The target, a (S)-ureidoglycine aminohydrolase cupin domain-containing protein from Methylobacterium: MGSGVRTVDFAGSPRPCKPYRPDPGRIVSGDPAQTVSVAYQSDDGLFSAGTWTCQPGKWHIDFAQNEFVHILEGVVVVTDGDGLAKTYRAGDAFVSPAGFSGTWDVREPVRKYFTLGGPPG

The starting nanobody, numbered sequentially like the target: DVQLVESGGGLVQPGGSLRLSCAASGFTFDDYSMGWFRQAPGKEREFIGAINGIVGYKYYAISERGRFTISRDNSKNTLYLQMNSLRPEDTAVYYCAAAEYDNSNLEKPENYKYWGQGTLVTVSS

Backbone model:
């Protein structure tokens, strides 16, 4: 029978945080100011979901967790450690597997849904 | 002058609980991600968990499995670690640390700019 666990709506998410930025030493160009609103995080911290925004800019990223991304608005070019670049636009979805190292180059202001999960690789 | 001062350590029996505190000063606490690490004698420094300063997202080492809870009180510039169901293997010096800017890999010690001096937790029957 039911566990008492309910779905969590993104529509009821907290207000987005004040803008923040990558470490200045990782920024390649622009001013990639970001916001996030976490709709849900599991008690053990191993899964979270929310909404993220980013202003145009390019920066280096090393990411320890698996990330599912659904682009709602904007354009981002994601380049991996082998130099392969892929462009993602509104409606596109992808997974950034744990251990991803490369760049994100936001060409037009991005809004995305994301989930983060799993132990670091 | 940046300071991180851990407190709350001590001797506790197996199965017991302790709450560690880390008092921070000399920087804008709200903007920093904060982490807890520990180091047992003869072992490498081990990540316990972290809490992002801007959004409050929590990260835990998988081995902790809900025994430990990290929290922060920005009005008191204080980071906390609640430790329950303590085991002798939890005996270690516990350190808090602060990371500037958004850091994707908060489990890596090299991403933390400031470190406390540590507080000793001893779990013994």
């Amino acid at each position: 029978m039911g566990s008492g666990v309910r779905t969590v709506d993104f529509a009821g998410s907290p207000r987005p945080c004040k803008p923040y930025r990558p470490d200045p030493g990782r920024i390649v160009s622009g001013d990639p100011a970001q916001t996030v609103s976490v709709a849900y995080q599991s008690d053990d911290g191993l899964f979270s979901a929310g909404t993220w925004t980013c202003q145009p800019g390019k920066w280096h990223i090393d990411f320890a967790q698996n990330e599912f991304v659904h682009i709602l608005e904007g354009v981002v070019v994601v380049t991996d450690g082998d130099g392969l670049a892929k462009t993602y636009r509104a409606g596109d979805a992808f997974v950034s597997p744990a251990g991803f190292s490369g760049t994100w180059d936001v060409r037009e202001p991005v809004r995305k849904y994301f989930t983060l999960g799993g132990p670091p690789g | 002058d940046v300071q991180l001062v851990e407190s709350g350590g001590g001797l506790v029996q197996p199965g017991g609980s302790l709450r560690l505190s880390c008092a921070a000063s000399g920087f804008t606490f709200d903007d920093y991600s904060m982490g807890w690490f520990r180091q047992a004698p003869g072992k490498e420094r081990e990540f316990i968990g972290a809490i992002n300063g801007i959004v409050g997202y929590k990260y835990y080492a998988i081995s902790e499995r809900g025994r430990f809870t990290i929290s922060r009180d920005n009005s008191k510039n204080t980071l906390y670690l609640q430790m329950n169901s303590l085991r002798p293997e939890d005996t270690a010096v516990y350190y808090c640390a602060a990371a500037e800017y958004d850091n994707s890999n908060l489990e890596k010690p090299e991403n933390y700019k400031y470190w406390g001096q540590g507080t000793l937790v001893t779990v013994s029957s």

The site combined hydrophobic strand residues of the target (Val36, Val38, Phe114, Leu116) with a proline-rich stretch from Tyr20 to Arg26, a loop around Gly45 and the segment from Trp59 to Gln65. All structures here were generated by a model, and the effects on binding were predicted from them, not measured. Each round mutated the template, meaning the best design so far. The first template could not be placed reliably on the target.

Round 1 put tryptophan in place of Ile54 in the binder's CDR2, whose contacts were unknown. The variant ranked worse. It had no dependable pose either, so the cost of the larger ring went unexplained.

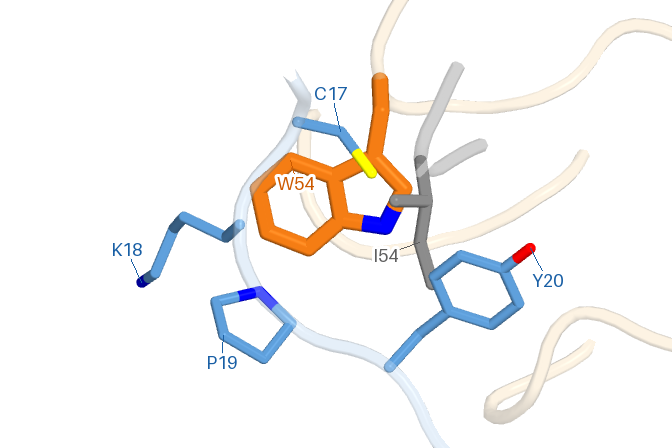
Tryptophan (orange) in place of Ile54 (gray), with target Cys17, Lys18, Pro19 and Tyr20 in blue. Here and below, any dashes link polar atoms that lie close in one sampled model; the description keeps to bonds found in a majority of the models.

Round 2 tried aspartate in place of Tyr57, another CDR2 residue with no assignable partners. The predicted effect was negative. An aromatic ring had given way to a short acid, but the placement remained too uncertain to say why that mattered.

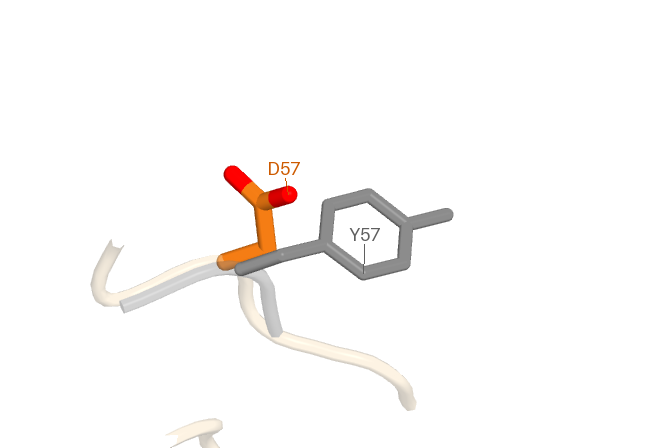
Aspartate in place of Tyr57, with the old binder overlaid on the new pose and no target residue near enough to draw.

In round 3, CDR3 received aspartate in place of Glu107, whose contacts were likewise unknown. This underperformed in silico. The mutation kept the charge and shortened its reach, with no trustworthy structure to interpret.

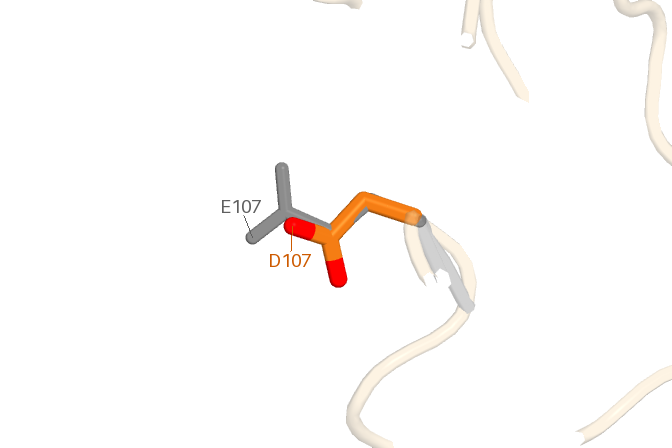
Aspartate in place of Glu107, with the old binder overlaid on the new pose and no target residue within drawing range.

Round 4 put isoleucine in place of Val55 in CDR2, again without known contacts. The modelled interaction got far stronger, and this variant became the template. The nanobody now had a well-defined pose, with Ile55 resting on target Val36, Val38 and Phe114 and its backbone hydrogen bonding to target Gln41. The extra methylene probably let the branched side chain fill this hydrophobic patch more completely.

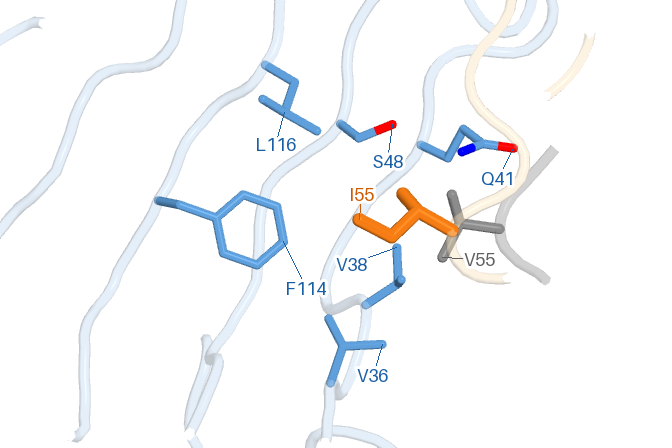
Isoleucine in place of Val55, overlaid on the new pose among target Val36, Val38, Gln41 and Phe114.

Round 5 tested leucine in place of Tyr59, a CDR2 residue lying against target Ala64 and Pro120. It ranked better and was carried forward. Leu59 touched target Ala64 and Gln65. In CDR3, Asn103 gained contact with target Pro22 and a hydrogen bond to the His60 backbone, while binder Ser104 lost its hydrogen bond to target Asp62 and its contact with Phe63. A smaller nonpolar residue may have let both loops settle more comfortably.

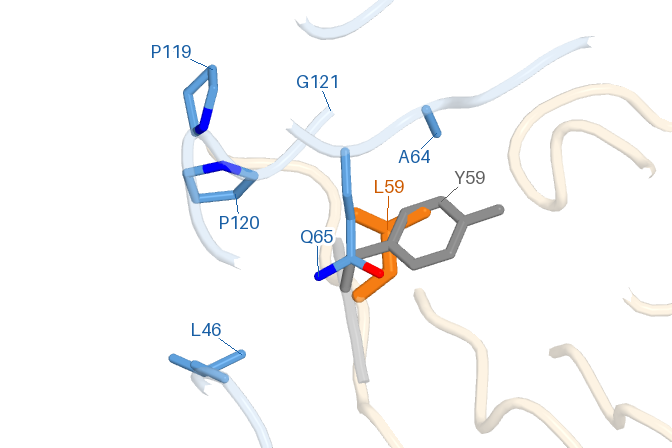
Leucine in place of Tyr59, near target Ala64, Gln65 and Pro120.

Round 6 combined arginine in place of Ile55, which covered the hydrophobic patch, with aspartate in place of Ser104, which only grazed target Arg26 and Asp62. The predicted effect was strongly negative. The pose shifted, leaving Arg55 on target Tyr20 and Val36, and Asp104 on target Phe63. Binder Lys58 lost its backbone hydrogen bond to target Gly45. A charge probably suited the patch poorly, though either mutation could have contributed.

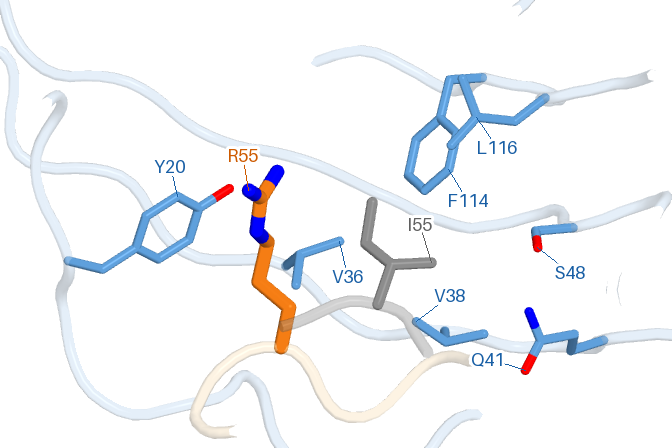
Arginine in place of Ile55, with target Tyr20, Val36, Val38 and Phe114.

Round 7 introduced leucine in place of Tyr57, which leaned on target Gln65 and Leu116. The variant ranked worse. In a shifted pose, Leu57 met target Val38 and Gln41, while binder Ile55 lost its hold on those two residues and Phe114. The shorter side chain apparently found new partners at its neighbour's expense.

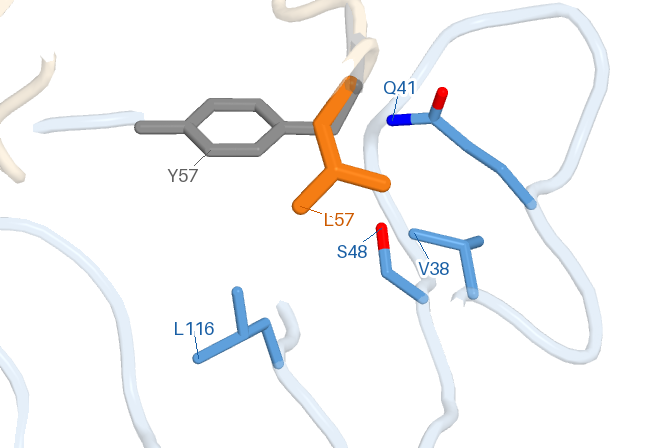
Leucine in place of Tyr57, overlaid on the new pose beside target Val38, Gln41, Ser48 and Leu116.

Round 8 paired isoleucine in place of Gly56 with tryptophan in place of Tyr101. The CDR2 glycine had just brushed target Gln41, while the CDR3 tyrosine lay along target Pro22, Asp23 and Pro24. The pair underperformed badly in silico, and no reliable pose emerged. Added bulk in either loop could have been responsible.

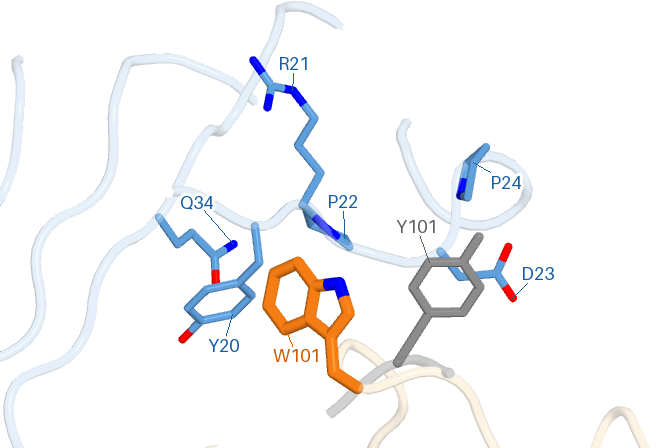
Tryptophan in place of Tyr101, superimposed on the earlier pose beside target Pro22, Asp23 and Pro24.

Round 9 placed glutamate in place of Gly56, at the edge of target Gln41. The modelled interaction got much weaker, and the placement became uncertain. Since glycine touched so little, its value probably lay in its small size or the backbone angles it allows.

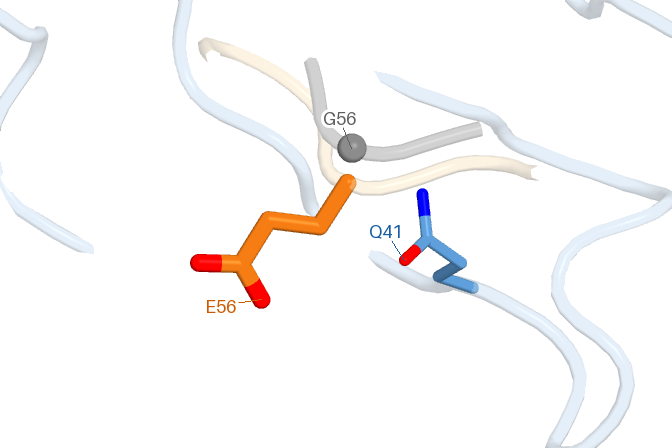
Glutamate in place of Gly56, superimposed on the earlier pose near target Gln41.

Round 10 used arginine in place of Leu59, which contacted target Ala64 and Gln65. It ranked far worse. Arg59 kept only Gln65, binder Ile55 lost its hydrogen bond to target Gln41, and binder Asn103 lost target Pro22 and His60. The long, charged side chain seems to have unsettled both loops, where compact leucine had fitted.

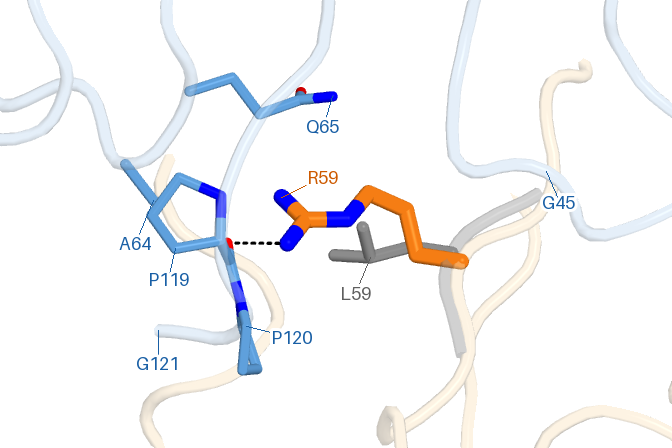
Arginine in place of Leu59, overlaid on the new pose with target Ala64, Gln65 and Pro120.

Round 11 brought asparagine in place of Lys58 and leucine in place of Tyr101. The lysine had sat against target Gly45, hydrogen bonded backbone to backbone, and the tyrosine had covered target Pro22 through Pro24. The predicted effect was large and negative. Without a credible pose, the two mutations could not be disentangled.

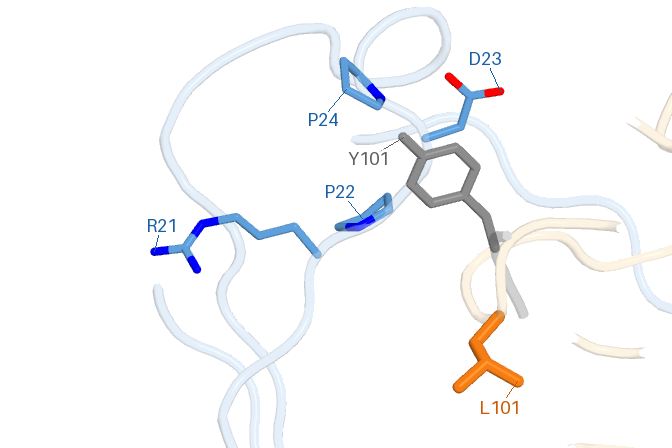
Leucine in place of Tyr101, superimposed on the earlier pose along target Arg21 through Pro24.

Round 12 made a single mutation facing that same proline stretch, isoleucine in place of Tyr101. The design ranked far worse and could not be positioned with confidence. Flat aromatic rings stack well against prolines, and a branched aliphatic side chain was probably a poor substitute.

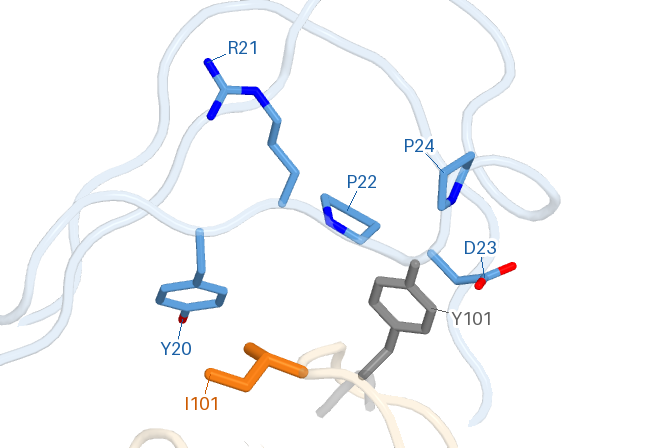
Isoleucine in place of Tyr101, with target Tyr20 through Pro24.

Round 13 combined tryptophan in place of Lys58, the partner of target Gly45, with asparagine in place of Ser104, which skimmed target Arg26 and Asp62. The modelled interaction became far weaker. The pose was unresolved, so crowding by either larger residue was only a guess.

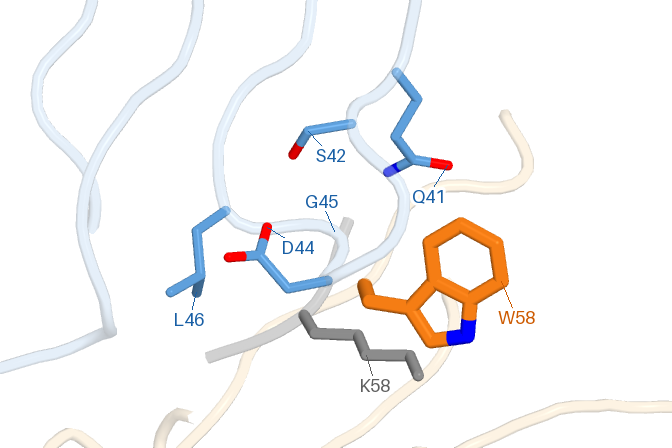
Tryptophan in place of Lys58, near target Gln41, Asp44, Gly45 and Leu46.

Round 14 altered CDR3 with phenylalanine in place of Asp102 and histidine in place of Asn105. Asp102 had touched target Tyr20, while Asn105 had rested on target Asp62 and Ala64, sharing a backbone hydrogen bond with the former. The variant heavily underperformed in silico and lacked a dependable pose. Either ring might have distorted the loop where it paired with the target backbone.

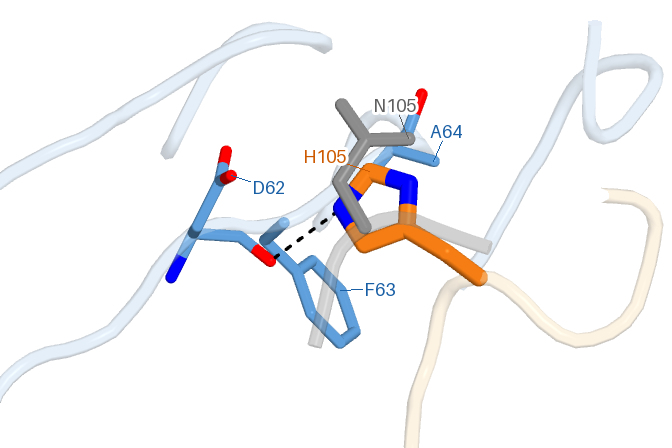
Histidine in place of Asn105, beside target Asp62, Phe63 and Ala64.

Round 15 put phenylalanine in place of Tyr57, removing the hydroxyl from the ring that met target Gln65 and Leu116. The predicted effect was strongly negative. Phe57 kept target Leu116 but traded Gln65 for Val38 and Ser48. Binder Asn103 lost target Pro22 and His60, and binder Glu107 lost target Ala64. Leucine had also moved toward Val38, suggesting that tyrosine's polar tip helped orient this residue. The contacts did not explain why phenylalanine cost more than leucine.

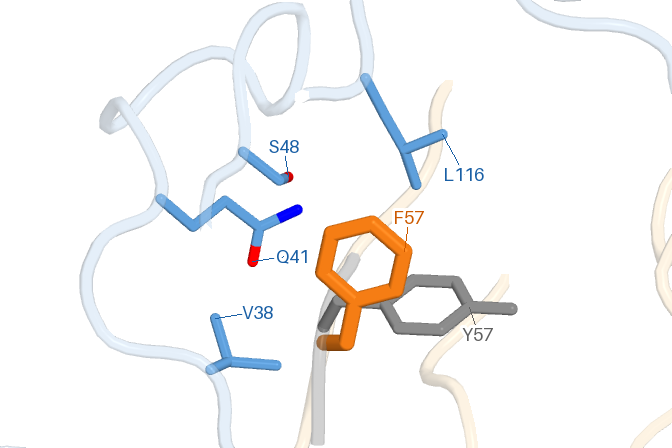
Phenylalanine in place of Tyr57, overlaid on the new pose with target Val38, Gln41, Ser48 and Leu116.

Round 16 paired aspartate in place of Asn103 with glycine in place of Ser104. Asn103 had touched target Pro22 and hydrogen bonded to the backbones of Asp23, His60 and Asp62, whereas the serine hardly reached the target. The pair outperformed the template in silico and replaced it. Asp103 gave up the His60 bond, kept the other contacts and formed a salt bridge with target Arg26. Gly104 remained on the margin. The charge pairing was a plausible reason, but glycine's flexibility may also have helped, and neither mutation was tested alone.

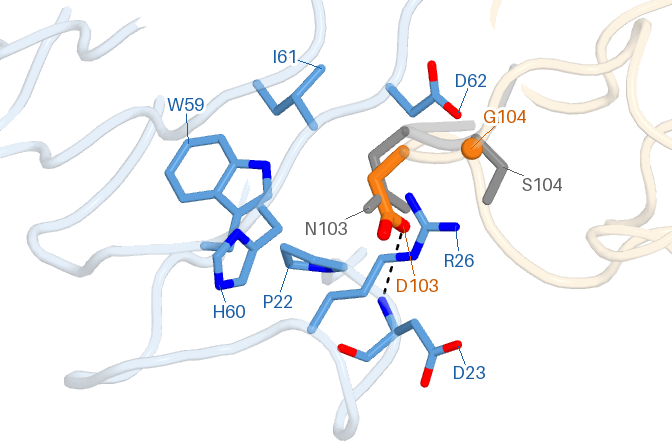
Aspartate in place of Asn103 and glycine in place of Ser104, with target Pro22, Asp23, Arg26, His60 and Asp62.

Round 17 tried lysine in place of Tyr101, the ring covering target Pro22 through Pro24. It ranked far worse. Lys101 made only glancing contact with target Arg21. Binder Asp102 left target Tyr20 for Pro22 and Asp23, gaining a hydrogen bond but approaching a like charge, and binder Asp103 lost Pro22. As with isoleucine, removing the ring probably deprived CDR3 of its support.

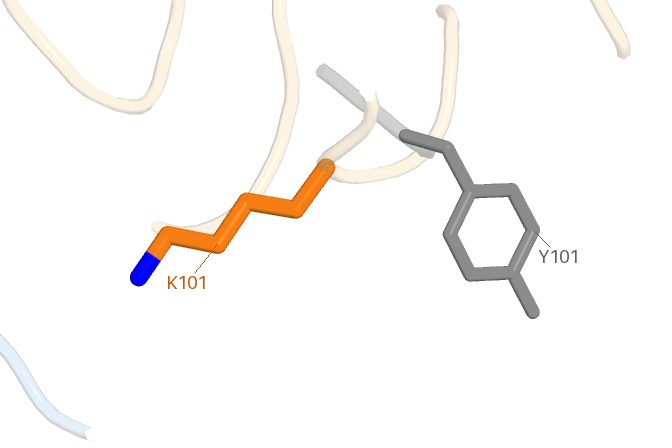
Lysine in place of Tyr101, with the old binder overlaid on the new pose and no target residue close enough to show.

Round 18 tested threonine in place of Ile55, which sat on target Val36, Val38 and Phe114. The modelled interaction got much weaker. Thr55 retained the backbone hydrogen bond to target Gln41 and touched Leu116, but lost the original hydrophobic partners. New contacts from binder Gly56 and Tyr57 did not compensate. Like valine, threonine was probably too short, and its hydroxyl added polarity against a greasy surface.

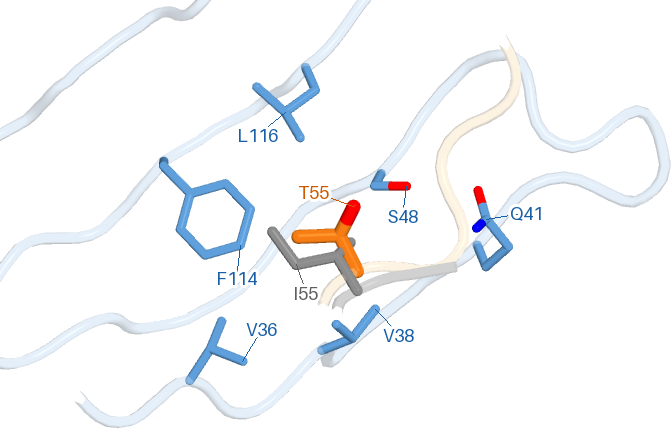
Threonine in place of Ile55, among target Val36, Val38, Gln41, Phe114 and Leu116.

The best design overall came from round 16. It carried Ile55, Leu59, Asp103 and Gly104, ranked far better than the start and had a confidently predicted interface.

Its sequence: DVQLVESGGGLVQPGGSLRLSCAASGFTFDDYSMGWFRQAPGKEREFIGAINGIIGYKLYAISERGRFTISRDNSKNTLYLQMNSLRPEDTAVYYCAAAEYDDGNLEKPENYKYWGQGTLVTVSS

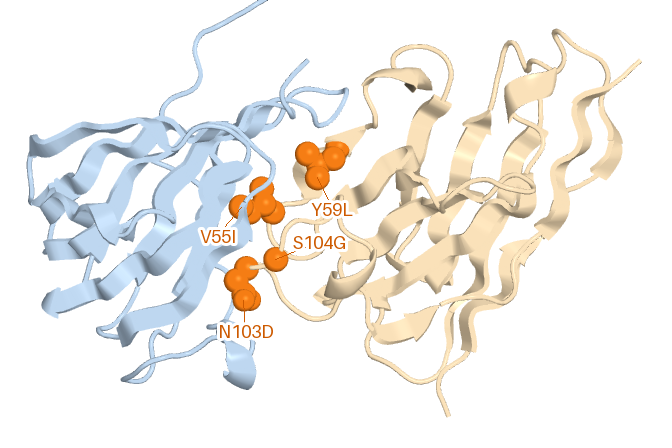
The whole final complex, with the target pale blue, the binder pale orange and side chains that differ from the start as orange spheres.

The predictions favored a binder that engaged this target through both CDR2 and CDR3. In CDR2, that meant isoleucine at 55 for the target's Val36, Val38 and Phe114 patch, glycine at 56, tyrosine with its hydroxyl at 57, and compact, nonpolar leucine at 59, with the Lys58 backbone paired to target Gly45. In CDR3, it meant tyrosine at 101 against the target's prolines, and an acid at 103 facing target Arg26 together with glycine at 104. Target Asp62 was held by the binder backbone at 103 and 105 and by a salt bridge from Lys108.

The predictions disfavored short, polar or charged residues at binder position 55, arginine at 59, and every tested replacement of Gly56, Tyr57 or Tyr101. Mutations at 58, 102 and 105 ranked poorly but came only in pairs, so the case against them was less certain.